# Reading an antibody interface on a response regulator domain

The starting design is an antibody Fv set against a response regulatory domain-containing protein from Gammaproteobacteria. The structures here are modeled, so every effect on binding is a prediction, not a measurement.

Target: MSRRIAIVEDEVAIRENYADVLRKQGYEVQTYANRKEAMSAFDLRLPNLAIIDIGLENEIDGGFTLCQSLRSMSDTLPIIFP

Starting design: VH: EVQLVESGGGLVKPGGSLKLSCTASGFTFSSNNMSWVRQTPEKRLEWVAFINFAGGRTYYPDTVKGRFTISRDNAENTLYLQMSSLKSEDTAIYYCARLDPDDGFYWGLGTTLTVSS VL: DIQMTQSPSSLSASLGGRVTITCKASQDVGYDLAWYQHKPGKGPRLLIHYASTLQPGIPSRFSGSGSGRDYSFSISNLEPEDVATYYCLQEYKGFSFGAGTKLELK

The two are predicted to dock like this:
Amino acid sequence: MSRRIAIVEDEVAIRENYADVLRKQGYEVQTYANRKEAMSAFDLRLPNLAIIDIGLENEIDGGFTLCQSLRSMSDTLPIIFP
Amino acid sequence: EVQLVESGGGLVKPGGSLKLSCTASGFTFSSNNMSWVRQTPEKRLEWVAFINFAGGRTYYPDTVKGRFTISRDNAENTLYLQMSSLKSEDTAIYYCARLDPDDGFYWGLGTTLTVSS
Amino acid sequence: DIQMTQSPSSLSASLGGRVTITCKASQDVGYDLAWYQHKPGKGPRLLIHYASTLQPGIPSRFSGSGSGRDYSFSISNLEPEDVATYYCLQEYKGFSFGAGTKLELK
């Protein structure tokens, strides 16, 4: 239960590499390619941890914009910017 | 003690409009994401709308997008579904549903919409 | 929209037996898959979320497995209370229910 990790990253190679590394360490990892997919899924069920790319969707602060939206959903969700 | 009571169903001609309501009690409505789910005459279940606890985010499947609008009034503990451009395929029992992270969907009593010429 | 293909549509099995129900998603939904039990006159009951995580209070004779697009749900040591319709539900992109599997006891 406490091992569910979400990765939000629009570049396939980076997204898959992060997921592969974490799955090998025993985490249950779900990936999302963009802010819209991540937000709709998190509205349904939150992960235990979210790893969010800062430059998501080719915007300088794309990951911070997603993080701001997520704080309207949960004050306590741990978020990491790699 | 949780209760979700739907109303506003009826018989409507194709192309018509109808607004469903759902009154909630027994839980903190303004803290819960809500949804509408329908059961077709063939007994299939279909999700038709989602709204977050604050009302700022809504999602719809492609089958109803552009025709259905979910909304909520947190002061009145009421969920709404505005339906327009109704089709015969929209005939179903419509359930107001609370999404609970721990318990999943909790459905109301249902209200029936029939779309027929 | 993601389509969920659930099999079989109905089952008949003996007390103490074992049944397996499957769901296949039209696209990858990862672990965002749940199983629900629905009895006439009652609200739905979440049994399993995240493909395989058993809800608190649900007996261990219920189990789920799978990821990606292919999922299985099993009930062992069948009891009379297990008579119900069972649904898979993807939660990755909106919600999509399987068509349901009606379970009856012989």
């Amino acid at each position: 239960m406490s091992r569910r990790i979400a990765i939000v990253e629009d570049e396939v190679a980076i997204r898959e590499n992060y997921a592969d590394v974490l799955r090998k360490q025993g985490y249950e990892v779900q990936t999302y390619a963009n802010r819209k997919e991540a937000m709709s899924a998190f509205d349904l069920r939150l992960p235990n941890l979210a790893i969010i790319d800062i430059g998501l969707e080719n915007e300088i602060d794309g990951g911070f914009t997603l993080c701001q939206s997520l704080r309207s959903m949960s004050d306590t969700l741990p978020i990491i910017f790699p | 003690e949780v209760q979700l009571v739907e109303s506003g169903g009826g018989l409507v001609k194709p192309g018509g409009s109808l607004k469903l309501s759902c009154t909630a009690s027994g839980f903190t409505f303004s803290s819960n994401n809500m949804s509408w789910v329908r059961q077709t005459p063939e007994k299939r279940l279909e999700w038709v709308a989602f709204i977050n606890f604050a009302g700022g985010r809504t999602y719809y499947p492609d089958t109803v997008k552009g025709r259905f609008t979910i909304s909520r009034d947190n002061a009145e503990n009421t969920l709404y579904l505005q339906m327009s451009s109704l089709k015969s395929e929209d005939t179903a029992i419509y359930y107001c549903a609370r999404l609970d992270p721990d318990d999943g969907f909790y459905w109301g009593l249902g209200t029936t919409l029939t779309v027929s010429s | 929209d993601i389509q969920m293909t659930q099999s079989p549509s109905s089952l008949s099995a003996s007390l103490g037996g074992r049944v397996t129900i499957t769901c296949k998603a039209s696209q990858d939904v990862g672990y965002d898959l749940a199983w629900y039990q629905h009895k006439p006159g009652k609200g739905p009951r979440l049994l399993i979320h995240y493909a395989s995580t058993l809800q608190p209070g649900i007996p261990s004779r219920f189990s789920g497995s799978g990821s990606g697009r292919d999922y299985s749900f099993s009930i062992s040591n069948l009891e009379p209370e297990d008579v119900a319709t069972y649904y898979c539900l993807q939660e990755y992109k909106g919600f999509s229910f399987g068509a349901g599997t009606k379970l009856e006891l012989k």

Numbering runs sequentially along each chain. Heavy CDR-H2 covers the target's helical patch around Asp43 and Leu44. The light chain meets the strand residues Glu28, Gln30 and Tyr32, and light Glu91 pairs with target Arg45. Each variant is compared with the template, the best design so far, which changes only when a variant beats it.

## The helical patch and the neighboring strand

What happens to affinity when heavy R57N and light Y50Q are introduced? Predicted affinity falls. Heavy Arg57 had a salt bridge to target Asp43, a hydrogen bond to Ser72, and contact with Met39 and Met73. Light Tyr50 lay against target Arg4 and Glu28. The variant cannot be placed reliably, and the lost charge, the lost ring or both could be responsible.

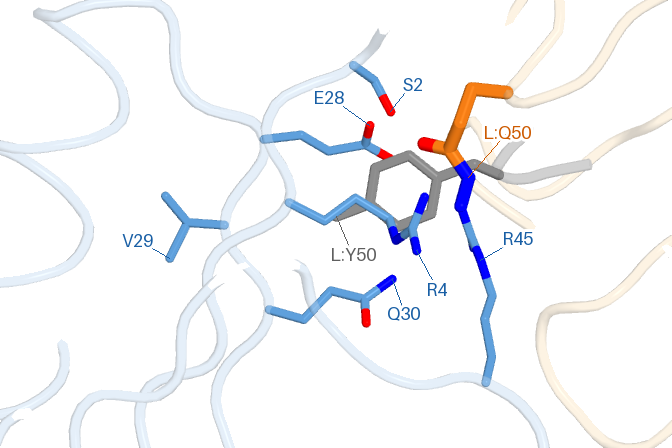
Light Y50Q near target Arg4, Glu28 and Gln30, with the old side chain gray, the new one orange and target residues blue. Throughout, dashed lines are the polar contacts of just the one model drawn; the description keeps to bonds found in a majority of the models.

Does heavy N52F with light F95W improve binding? No, it is predicted to be roughly neutral. Heavy Asn52 only grazed target Asp43, while Phe52 reaches Met73. Light Trp95 covers target Leu44 as Phe95 did. The extra bulk seems to fit without adding much.

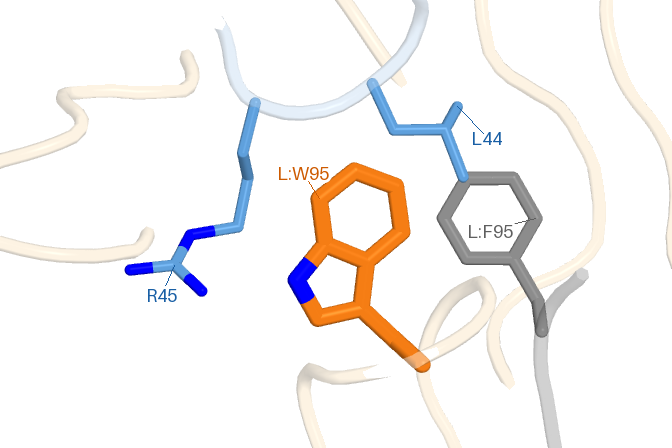
Light F95W beside target Leu44 and Arg45.

What's the likely effect of light Y92T? Likely no real change. This CDR-L3 tyrosine rested on target Gln30 and Tyr32 and hydrogen-bonded to Glu37. Threonine merely brushes the surface, so those contacts appear dispensable here.

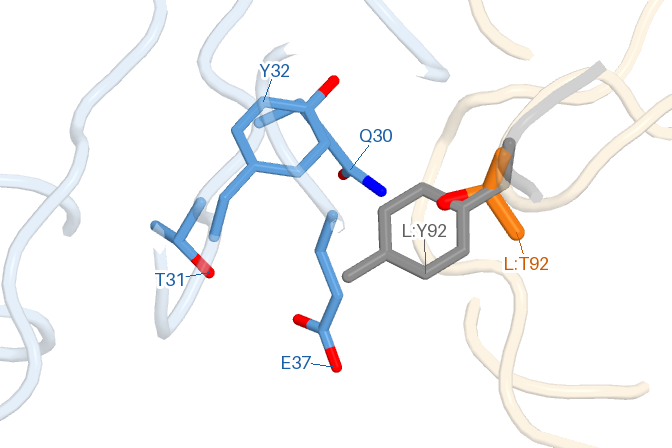
Light Y92T with target Gln30, Tyr32 and Glu37.

Does heavy Y59G/L99N make this a better binder? Yes, in the model, and it becomes the template. Glycine gives up Tyr59's contact with target Ser40 and hydrogen bond to Asp43. In CDR-H3, Leu99 hardly reached target Leu44, and Asn99 makes no lasting contact. The binder shifts, however: heavy Trp47 meets target Leu44, light Tyr31 meets Arg23, and light Asp32 pairs with Arg45. The gain may come from this reseating.

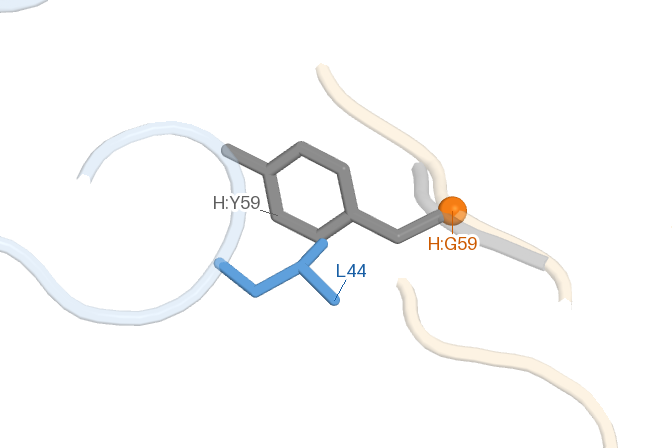
Heavy Y59G near target Leu44, with the old binder overlaid on the new pose.

## Light-chain tyrosines and CDR-H2

How does affinity respond to light Y50L/Y92N? Predicted affinity falls sharply, and no dependable pose emerges. In this template, light Tyr50 lies along target Glu28 and Val29, hydrogen-bonding to Arg23 and the Val29 backbone. Leucine's side chain cannot make such bonds. Light Tyr92's ring also leaves target Gln30 and Tyr32, but its earlier tolerance of threonine makes position 50 the stronger suspect.

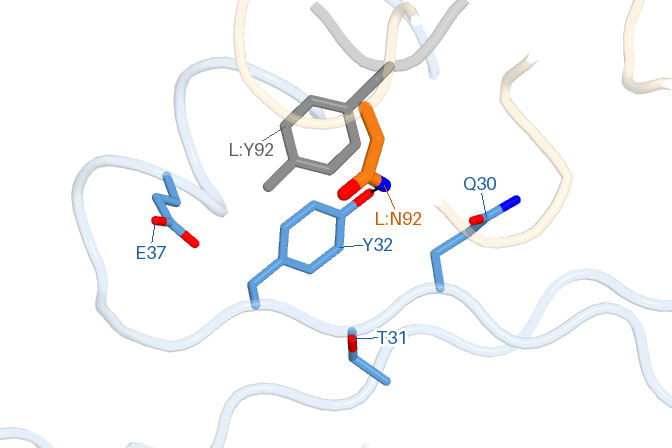
Light Y92N with target Gln30, Tyr32 and Glu37.

Does heavy R57L with light Y92T improve binding? No, predicted binding is far worse, with no trustworthy pose. Heavy Arg57 was touching target Met73, and light Tyr92 held its contacts with Gln30, Tyr32 and Glu37. Y92T alone was neutral in the starting design, which casts suspicion on removing a positive charge near target Asp43, though this pair cannot prove it.

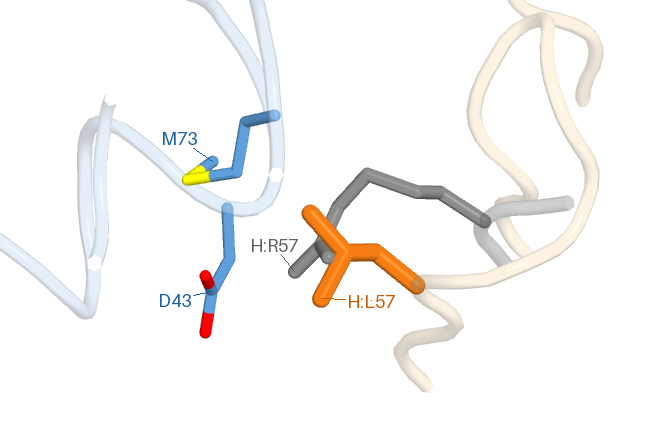
Heavy R57L near target Asp43 and Met73.

What's the likely effect of heavy G59Y? Likely no real change. Glycine only skimmed target Leu44, whereas tyrosine covers Ser40, Asp43 and Leu44 and hydrogen-bonds to Asp43. Other contacts disappear, including heavy Trp47's with Leu44, perhaps offsetting this. Since restoring tyrosine costs little, the earlier gain probably came from heavy L99N. The template keeps Gly59.

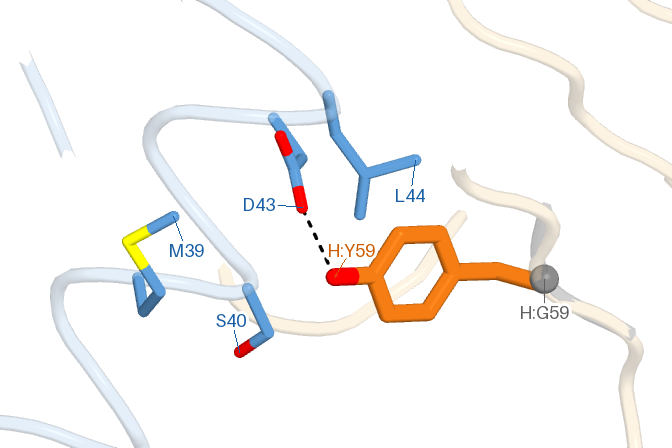
Heavy G59Y with target Ser40, Asp43 and Leu44, the old binder overlaid on the new pose.

Does light H49K/Y92E make a better binder? No, a much worse one by prediction, and its placement is uncertain. Light His49, a framework residue, hydrogen-bonded to target Glu28, and a longer lysine may not reproduce that geometry. Light Glu92 replaces a hydrogen-bond donor to target Glu37 with a like charge. Either could do the damage.

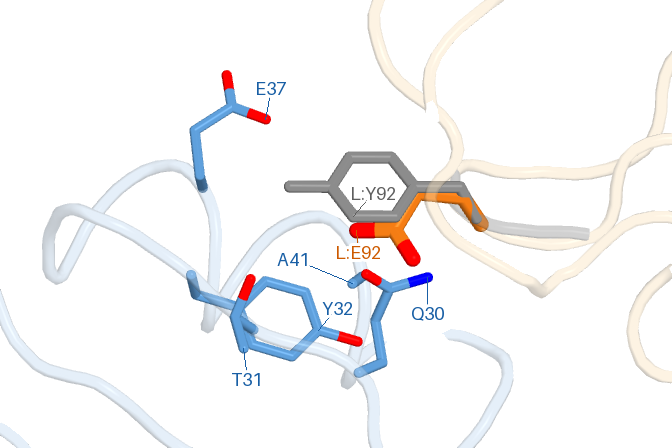
Light Y92E near target Gln30, Tyr32 and Glu37, with the variant overlaid on the earlier design's pose.

## The rim of the site and CDR-H3

What happens to affinity with heavy G55L and light G30Q? Predicted affinity rises, and this becomes the template. Heavy Gly55 had no stable contact, while leucine reaches the hydrophobic target Met73. In CDR-L1, Gly30 scarcely met target Gln30, while glutamine hydrogen-bonds to both the side chain and backbone of target Thr31. The pose also shifts, bringing heavy Phe50 and Arg57 against target Asp43. Both new side chains suit their partners, but their shares cannot be separated.

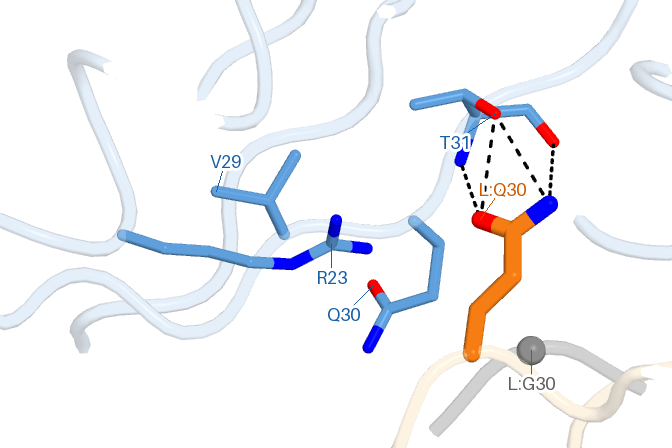
Light G30Q with target Arg23, Gln30 and Thr31.

Does heavy P101E with light Y31D improve binding? No, it is predicted to make binding worse. Heavy Pro101 lightly touched target Arg4 and Arg45, and light Tyr31 leaned on Arg23. Acids might seem natural partners for these arginines, yet neither holds a contact, and heavy Asp102 loses its salt bridge to Arg4.

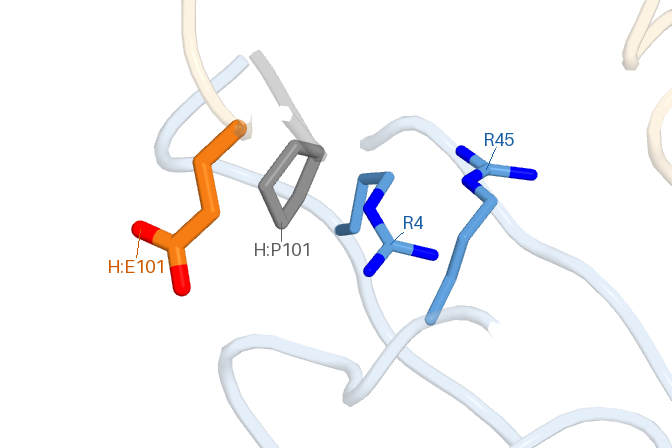
Heavy P101E near target Arg4 and Arg45.

What's the likely effect of heavy P101E with light Y50D? Likely a loss in binding. Heavy Glu101 now pairs with target Arg4, but Asp102 again loses that bridge. Light Asp50 gives up tyrosine's hydrogen bonds to target Arg23 and the Val29 backbone, and puts a negative charge beside Glu28. That repulsion plausibly hurts, though P101E may contribute too.

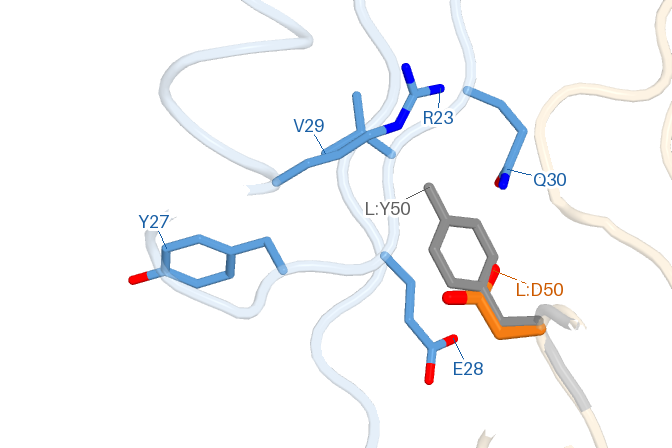
Light Y50D with target Arg23, Glu28 and Val29.

## Around target Asp43, Arg45 and Gln30

Does heavy G59Y make the current template a better binder? Yes, the model says it does, and the substitution is kept. Glycine made no steady contact, while tyrosine again lies across target Ser40, Asp43 and Leu44 and hydrogen-bonds to Asp43. This time the one contact lost is heavy Leu55's with target Met73. The shifted pose may accommodate the ring better, so a once-neutral substitution can be worth retesting.

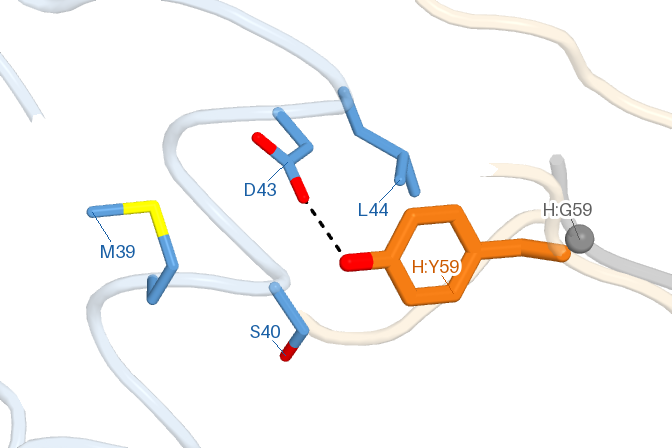
Heavy G59Y with target Ser40, Asp43 and Leu44.

What happens to affinity when light E91P is introduced? Predicted affinity holds steady. The salt bridge to target Arg45 goes, but proline nestles against that arginine and hydrogen-bonds to it through the binder's backbone. These contacts may compensate.

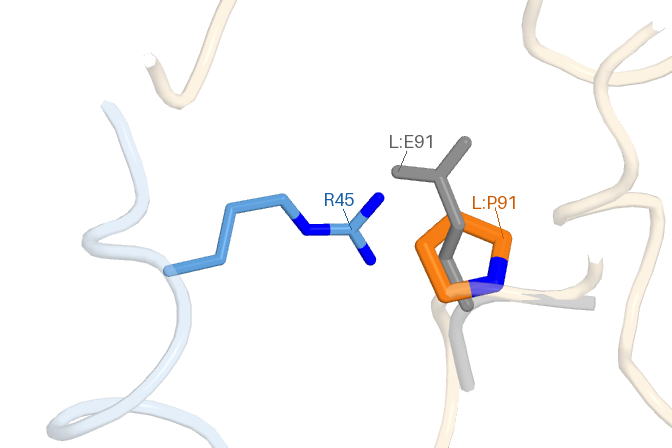
Light E91P beside target Arg45.

Does heavy N33D/F50I improve binding? No, modeled binding is worse. In CDR-H1, Asn33 hydrogen-bonded to the backbone of target Asp43. Aspartate loses that contact, probably because it cannot donate the bond and brings a like charge. Heavy Ile50 keeps Phe50's contact with target Leu44 but not with Asp43. Heavy Arg57 and Tyr59 lose contacts too, suggesting that the pair loosens the whole patch.

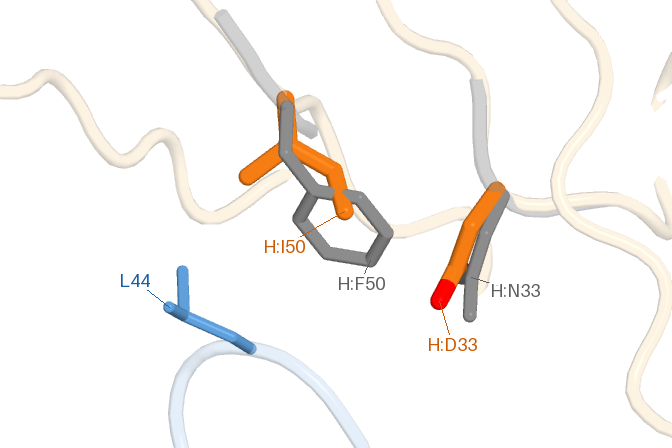
Heavy N33D/F50I near target Leu44, with the old binder overlaid on the new pose.

What's the likely effect of light Y92V? Likely no real change. Tyrosine sat against target Gln30 and Tyr32 and hydrogen-bonded to the Thr31 backbone. Valine only grazes Gln30, and light Lys93 loses its salt bridge to target Glu37. The contacts do not explain why this costs so little, but the result echoes Y92T.

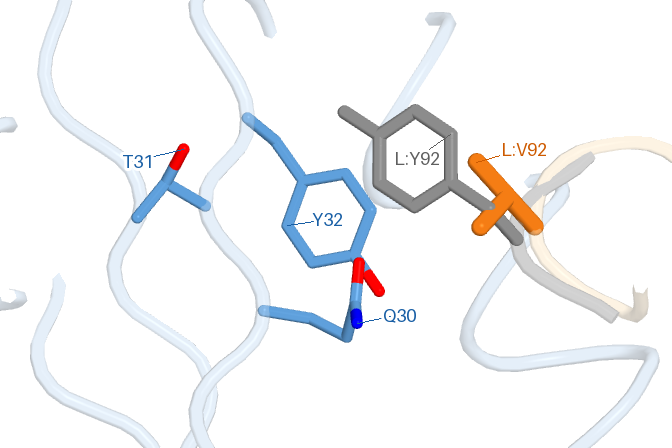
Light Y92V with target Gln30, Thr31 and Tyr32.

## What this target wants

The best design carries heavy G55L/L99N and light G30Q, with heavy Tyr59 restored. It is predicted to bind far better than the start, through a confidently modeled interface.

Final design: VH: EVQLVESGGGLVKPGGSLKLSCTASGFTFSSNNMSWVRQTPEKRLEWVAFINFALGRTYYPDTVKGRFTISRDNAENTLYLQMSSLKSEDTAIYYCARNDPDDGFYWGLGTTLTVSS VL: DIQMTQSPSSLSASLGGRVTITCKASQDVQYDLAWYQHKPGKGPRLLIHYASTLQPGIPSRFSGSGSGRDYSFSISNLEPEDVATYYCLQEYKGFSFGAGTKLELK

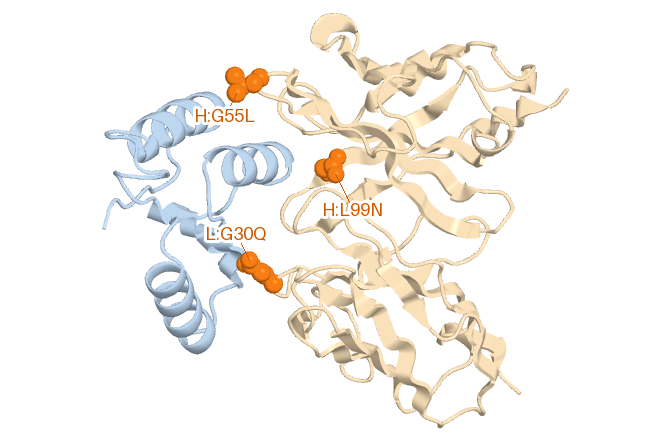
The final complex, with the target pale blue, the binder pale orange and side chains that differ from the start as orange spheres.

Around target Asp43 and Leu44, the predictions favor aromatic rings at heavy 50 and 59 and light 95, a neutral hydrogen-bond donor at heavy 33, and arginine at heavy 57. Of these, only Tyr59 is tested alone, and its benefit depends on the template. Heavy Asn99 seems to help indirectly.

Along the target's strand, they favor light His49 and Tyr50 by Glu28 and Val29. Light Gln30, facing target Thr31, is favored together with heavy Leu55, which ends up against target Ser72. Heavy Asp102 and light Asp32 supply acids for target Arg4 and Arg45. Light 91 tolerates proline, and light 92 tolerates threonine or valine when changed alone.

The predictions discourage replacing heavy Arg57 or light Tyr50, and placing acids near target Glu28, Glu37 or Asp43 or at heavy 101 and light 31. Each of these warnings rests on paired substitutions, so the blame on any one position remains an inference.